# Reading a minibinder's interface with a YceI-like protein

The starting design is a helical minibinder of 65 residues, modelled with its second and third helices and a loop resting against the target, a lipid/polyisoprenoid-binding YceI-like domain-containing protein from Gammaproteobacteria. Every structure and binding verdict here comes from computation, not from experiment.

Target: MTIKKLTLIVAAALSFSAAADWSVNSEQSSLNFVSVKNEVVAETHSFKELTGKLTSAGEFSVAIPVMSIDTIIPIRNERILEHVLAAKEYATINAKGKVDSKVLTGLKTGDSVTVDQKLDLTLLTQSQSLTAKVKVTKVSDSQLVVTTVAPIMLDVNKFKLNAGVEKLRELAGLNSISPMVPTTFSLVLVK

Starting design: SEFERALREYLEFFRRYGNLGDLREEFEQLRYWLEKAKKAGSPEKQREYLRKFEEALRYAKRRQQ

The predicted pose of the binder on its target:
């Protein structure tokens, strides 16, 4: 009866998990980043899937499946996954942090607040502390929307992605790819 | 045919921009869709691949405006 015992343990564990008050709705959320090739050619790309939680204590985590990358050019998706994101070894990009719980408890339905939110972003083996200027809107008792007010400026050099980006440059026959990657998001969180 | 029209569109775009150097991945993707369409096992699959070709072509052209 090992399978039945394991099933009961899993069900009980799910029943006793800490209350995650909010979850990211992937379909209604967006995450975009900008690349610049040859100094002047800017293109916007996205990750099409997000998962995440925000607890009543303000702890948050967001996971971004790397396989959801969309650069509109499938050959480019494959090259980024292989040479930069090491998708065979790292399935997700992860962001975590803590929002001041007073922001969450003080926000009335229909109101917004803008905060400078600190987060830790983990990409491959590297983690960097970043600050995102975000607007938090309480749409209802069951829905929050969190949007970047200004882009987060990601520096791929801080994540030791230089060699992978250089490989992309070589494969694409480009003179340059900018190491600065402006990033924006709009997250819908639901209860 | 729809395939022959797509091939003519490809060749005209390549003639104008194929030697400029910053569209390598765009042209690789366009050729990939043409090869898939040429080898398609059904008319439905061929139309699907040619639709993807046209989308990729529109994307590549927008960046030349």
């Amino acid at each position: 009866m090992t399978i039945k015992k394991l099933t009961l343990i899993v069900a009980a564990a799910l029943s006793f998990s800490a209350a995650a008050d909010w979850s990211v709705n992937s379909e209604q959320s967006s995450l975009n980043f900008v690349s610049v090739k040859n100094e002047v050619v800017a293109e916007t790309h996205s990750f099409k899937e997000l998962t995440g939680k925000l607890t009543s204590a303000g702890e948050f985590s967001v996971a971004i499946p790397v396989m959801s990358i969309d650069t509109i050019i499938p050959i480019r998706n494959e090259r980024i996954l292989e040479h930069v994101l090491a998708a065979k070894e790292y399935a997700t990009i992860n962001a975590k942090g803590k929002v001041d719980s007073k922001v969450l408890t003080g926000l009335k339905t229909g109101d917004s607040v803008t905060v400078d939110q600190k987060l830790d972003l983990t990409l491959l083996t590297q983690s960097q502390s970043l600050t995102a200027k975000v607007k938090v809107t309480k749409v209802s008792d069951s829905q929050l929307v969190v949007t970047t007010v200004a882009p987060i400026m990601l520096d791929v050099n801080k994540f030791k992605l230089n060699a992978g980006v250089e490989k992309l440059r070589e494969l694409a026959g480009l003179n340059s790819i900018s190491p600065m990657v402006p990033t924006t998001f709009s997250l819908v969180l639901v209860k | 045919s729809e395939f022959e029209r797509a091939l003519r569109e490809y060749l005209e775009f390549f003639r104008r921009y194929g030697n400029l150097g910053d569209l390598r991945e765009e042209f690789e993707q366009l050729r990939y869709w043409l090869e898939k369409a040429k080898k398609a096992g059904s008319p439905e699959k061929q139309r699907e691949y040619l639709r993807k070709f046209e989308e990729a072509l529109r994307y590549a052209k927008r960046r030349q405006q």

Binder helix 2 lies along the target's I73, P74 and I75, with acidic side chains reaching toward K37 and R79. Helix 3 meets the target's E43, I72 and I73. Each step makes replacements in the incumbent, the best design so far, and is judged against it. Replaced residues are always the binder's, and their contact partners the target's.

## Helix 3 beside the target's isoleucines

Q: A56, in helix 3, has no consistent contact with the target. What does A56V do?

A: It is predicted to boost binding greatly, and joins the incumbent. V56 brushes I72 and I73. The branched side chain probably fills a little space beside these hydrophobic residues, though such light contact hardly explains so large a gain.

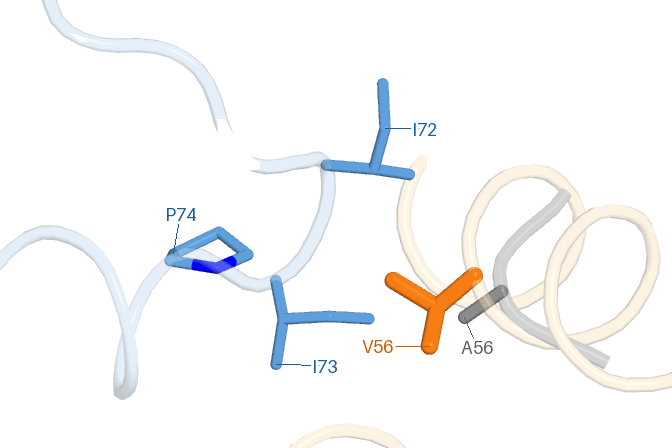
A56V near I72, I73 and P74, with the old side chain gray, the new one orange and target residues blue. In every panel, a dashed line is a polar contact in that particular model; the text follows the consensus of the predictions, so the two can differ.

## Helix 2 and its surroundings

Q: E25, in helix 2, lies against R76 and A172 and forms a salt bridge with R79. How does the shorter acid of E25D fare?

A: Predicted affinity is much lower. D25 keeps the salt bridge and the A172 contact but loses R76, suggesting that reach matters as well as charge.

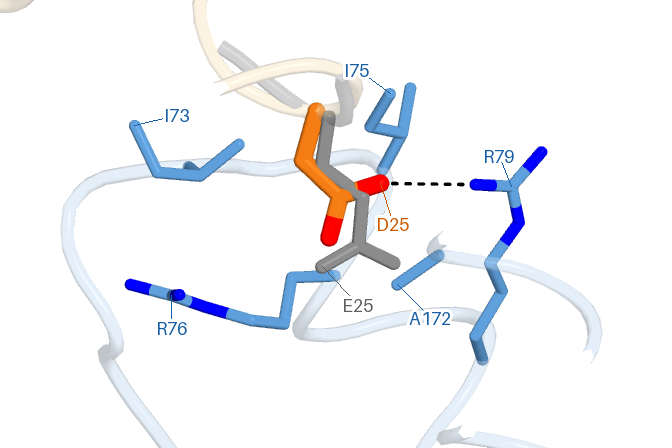
E25D with target R76, R79 and A172.

Q: What if the same glutamate becomes a neutral amide, E25N?

A: The calculation strongly disfavors it. The binder adopts a different pose, where N25 touches Y90 and T122 and hydrogen-bonds to N94 and the L124 backbone. Losing the charge that pairs with R79 may unsettle the original placement.

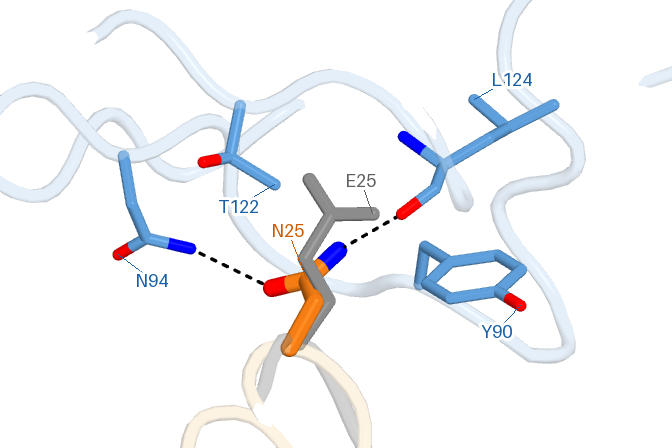
E25N with target Y90, N94, T122 and L124, the old binder superposed on the variant's pose.

Q: Loop residue D22 touches K37 and makes a backbone hydrogen bond to it; Y59, in helix 3, hydrogen-bonds to E43 and rests on I72 and I73. What follows from D22H, E25W and Y59V together?

A: They are predicted to be severely damaging, and no reliable pose emerges. Both the E25 charge and the Y59 hydroxyl disappear, but their effects cannot be separated.

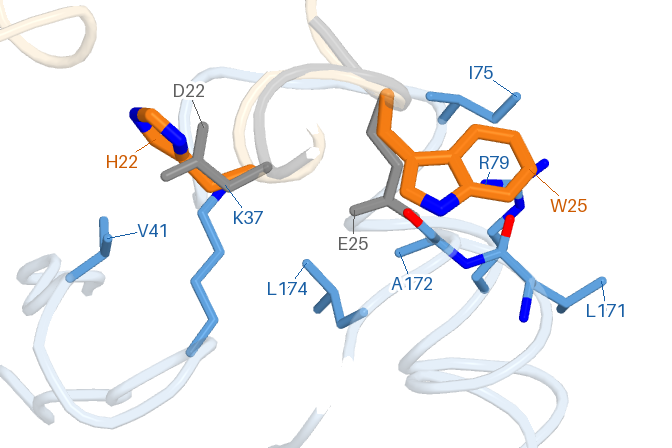
E25W and D22H on the incumbent's pose, near target K37, V41, R79 and A172.

Q: In helix 2, E26 pairs with K37 while sitting near the like-charged E43, and E28 pairs with R79 and touches I75. What about D22Y with E26T and E28R?

A: Predicted affinity falls far, leaving the placement uncertain. Stripping acids from a surface that faces lysine and arginine is a plausible cause, although no single replacement can be blamed.

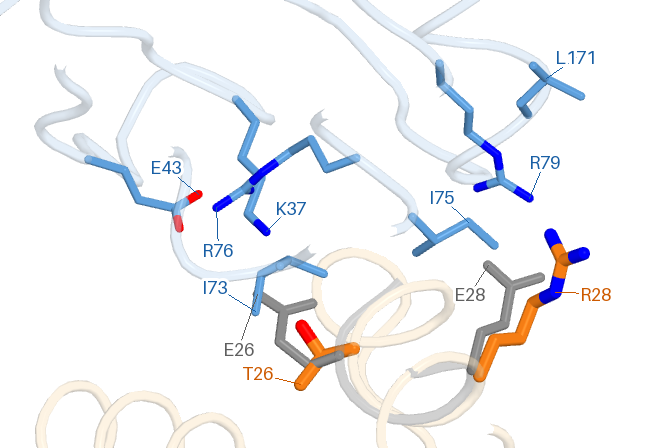
E26T and E28R on the incumbent's pose, near target K37, E43, I75 and R79.

Q: Position 25 faces R76 and R79. What does E25R alone do?

A: It is predicted to diminish binding sharply, with no dependable docked model. Arginine has length, but its positive charge would probably repel those target arginines.

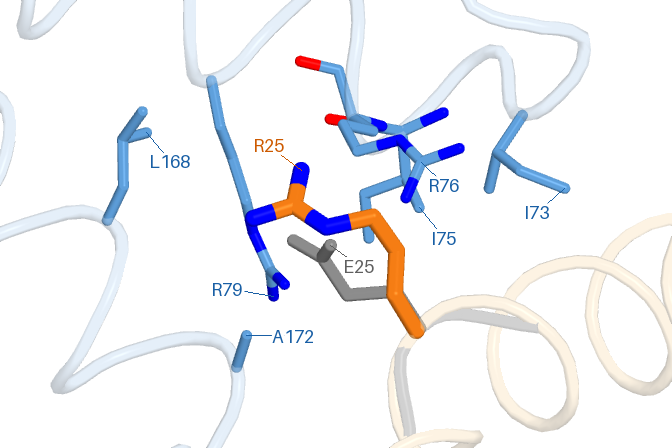
E25R on the incumbent's pose, near target R76, R79 and A172.

Q: Along helix 2, R24 leans on A172, E25 pairs with R79, and W33 grazes P74. How do R24G, E25L and W33D fare?

A: The set is heavily disfavored by the calculation, which cannot place the binder with confidence. Losing E25 might suffice, though glycine could also loosen the helix.

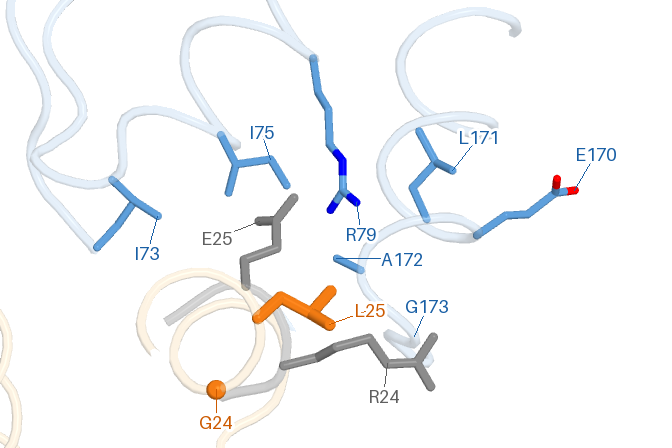
E25L and R24G on the incumbent's pose, near target I75, R79 and A172.

Q: F14, in helix 1, makes no lasting target contact. R63, in helix 3, touches and pairs with E43 but lies near the positive K37. What happens with F14Y, R63L and, again, W33D?

A: Predicted affinity is far lower, and no trustworthy pose results. The changes at 14 and 33 might disturb the binder's own packing, but the contacts identify no culprit.

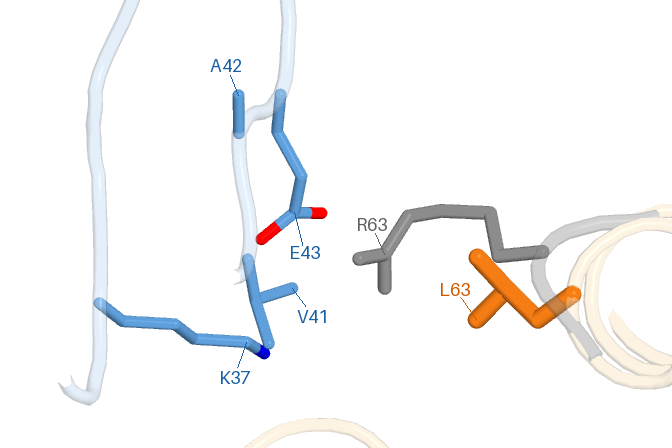
R63L on the incumbent's pose, near target K37, V41, A42 and E43.

## The target's I73–I75 stretch and K37

Q: Q29, in helix 2, lies on I73 and P74 and hydrogen-bonds to the I75 backbone. What does Q29G do?

A: It is predicted to be very damaging. G29 only skims I73, and elsewhere the E25–R79 salt bridge and the Y59–I73 contact vanish, despite new contacts from binder D22 and R24. Glutamine seems to hold the surrounding interface in register.

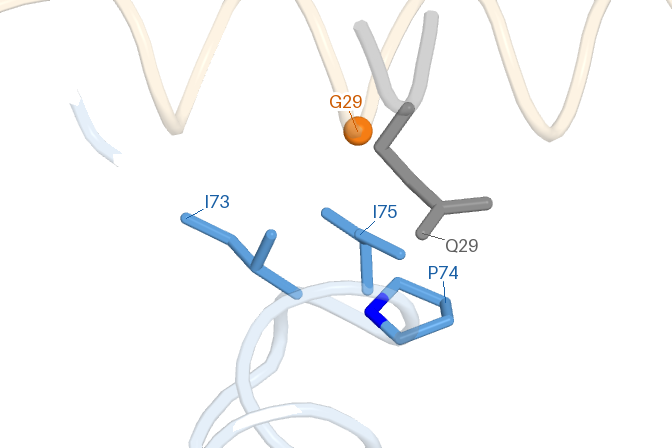
Q29G with target I73, P74 and I75.

Q: D22 meets K37 through packing and a backbone hydrogen bond. What comes of D22N?

A: It is predicted to be tolerated, scoring about level, and the incumbent stays. The backbone bond survives, presumably because it needs no charge. Binder R63 also trades its E43 salt bridge for a hydrogen bond to the A42 backbone.

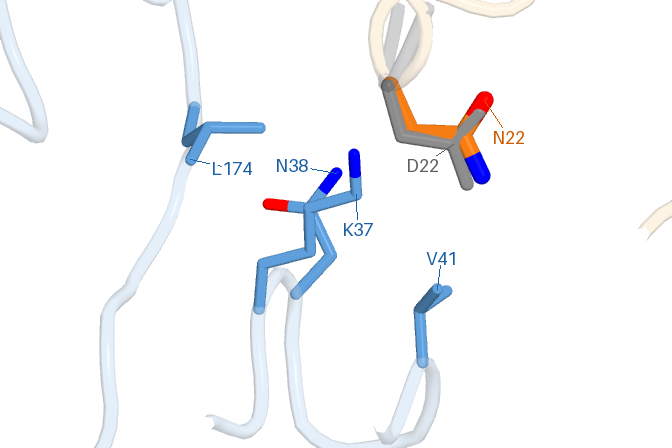
D22N with target K37, N38 and V41.

Q: Back at the glutamine facing I73 through I75, how does helix-friendly Q29A fare?

A: The calculation disfavors it by a wide margin and finds no convincing pose. Since both glycine and alanine fare badly, the likely loss is glutamine's packing and hydrogen bond, more than helix stability.

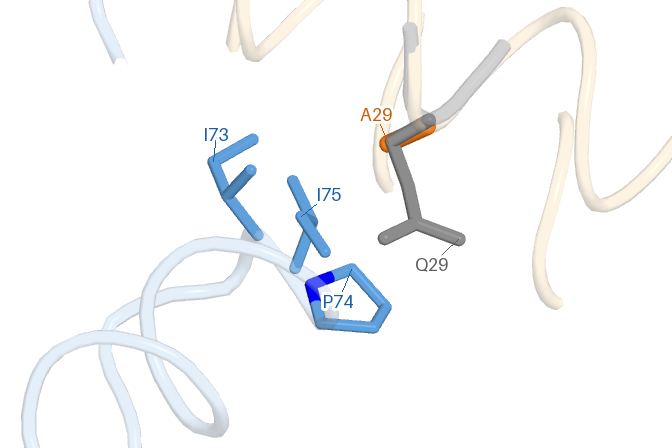
Q29A on the incumbent's pose, near target I73, P74 and I75.

Q: Y32, further along helix 2, has no regular partner on the target. What does Y32Q bring?

A: It is predicted to be advantageous and is carried forward. Q32 lightly touches I75. A flexible side chain may fit this edge better than a ring, but the contact explains little.

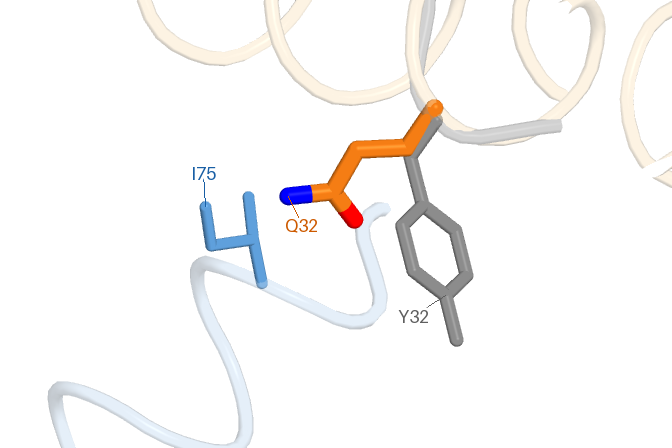
Y32Q with target I75.

Q: What if D22, still against K37, is lengthened by D22E?

A: Predicted affinity is essentially unchanged, so D22 remains. E22 retains the backbone bond and adds a hydrogen bond to N38, apparently for no net benefit.

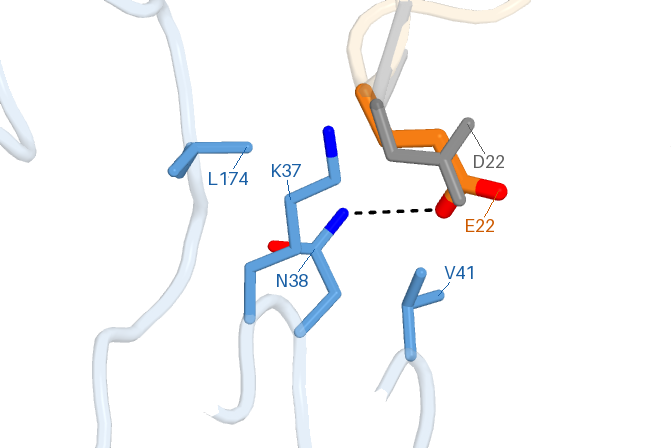
D22E with target K37, N38 and V41.

Q: E25 pairs with R79, Q29 bonds to the I75 backbone, and E55 in helix 3 just reaches I72. What do E25F, Q29S and E55R do together?

A: They are predicted to diminish binding greatly. Yet F25 spreads over I75, R76, R79, L168, L171 and A172, S29 keeps the I75 bond, and R55 pairs with D70 and rests on I72. These contacts may not repay the lost E25 salt bridge and Q29 packing, though the individual effects are unresolved.

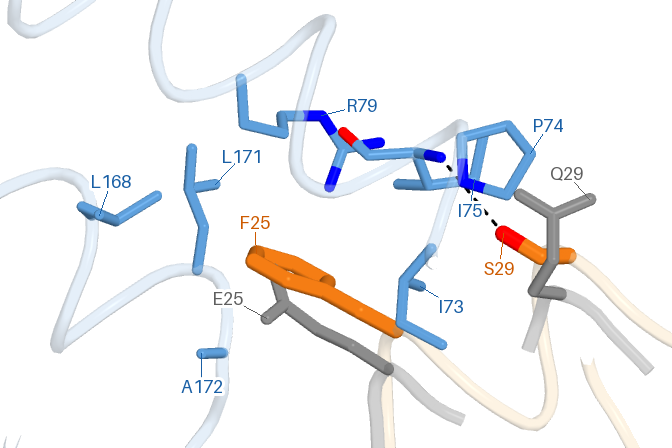
E25F and Q29S with target I75, R79, L168, L171 and A172.

## The binder's loop and the interface rim

Q: Loop residue G21 lightly contacts N38, A172, G173 and L174, while R24 rests on A172 and R63 pairs with E43 near K37. What about G21N, R24T and R63L?

A: Predicted affinity is higher, and all three enter the incumbent. N21 hydrogen-bonds to N38, N175 and the G173 backbone, and T24 to the A172 backbone. L63 lies against E43, giving up the salt bridge but also the like-charge approach to K37. Binder D22 gains contacts with N38 and V41, and E26 a salt bridge with R76.

Short polar side chains plausibly suit these exposed backbone groups, but credit belongs to the set. R63L also appeared in a disfavored combination, so its own effect is unknown.

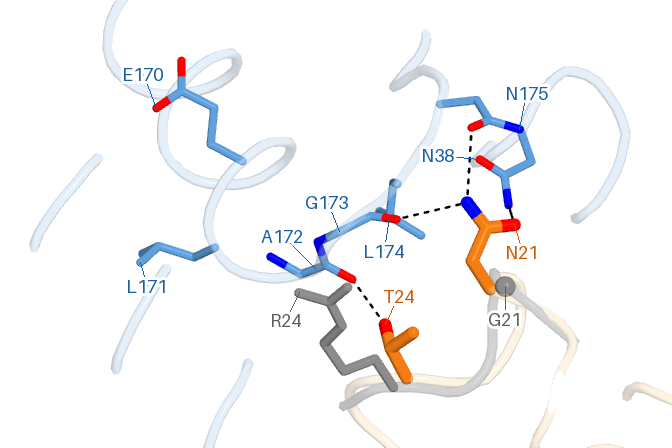
G21N and R24T with target N38, A172, G173 and N175.

Q: W33 sits at the fringe of P74. What does W33F change?

A: The calculation rates it about equal, and W33 stays. F33 grazes P74 too, suggesting that either ring serves.

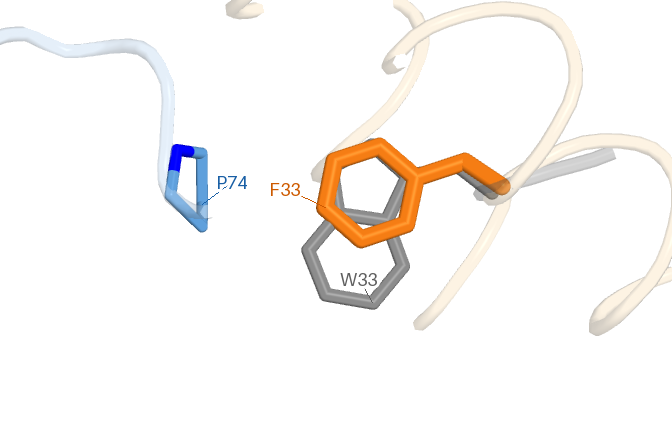
W33F with target P74.

## What the target asks of a binder

The best design carries G21N, R24T, Y32Q, A56V and R63L. Its modelled interface is confident, and its predicted binding is far better than the starting design's.

Final design: SEFERALREYLEFFRRYGNLNDLTEEFEQLRQWLEKAKKAGSPEKQREYLRKFEEVLRYAKRLQQ

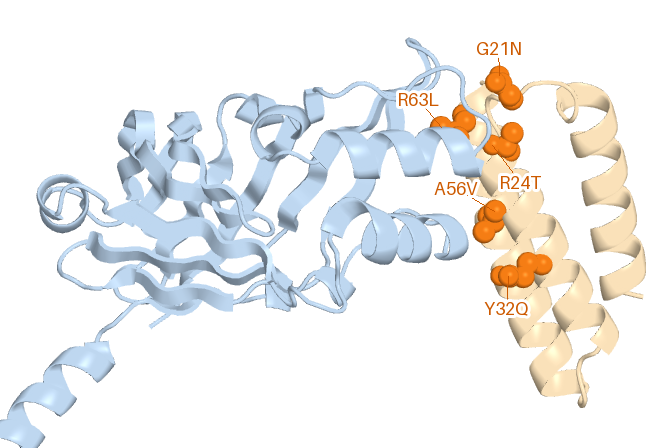
The final complex, with the target pale blue, the binder pale orange and side chains that differ from the start as orange spheres.

The predictions favor glutamate at binder position 25, with the charge and reach for target R79 and R76, and glutamine at 29, covering I73 through I75 and bonding to the backbone. They favor valine at 56 beside I73 and glutamine at 32 beside I75. As a group, they favor short hydrogen-bonding residues at 21 and 24 with leucine at 63.

Binder E26, E28 and Y59 also carry modelled contacts, the acids with the target's basic residues and the tyrosine with E43, I72 and I73, though none is tested alone. Position 22 accepts aspartate, asparagine or glutamate, and 33 accepts tryptophan or phenylalanine.

The predictions argue against shortening, neutralizing or reversing the charge of E25, against shrinking Q29, and against assuming that more contacts make a better design.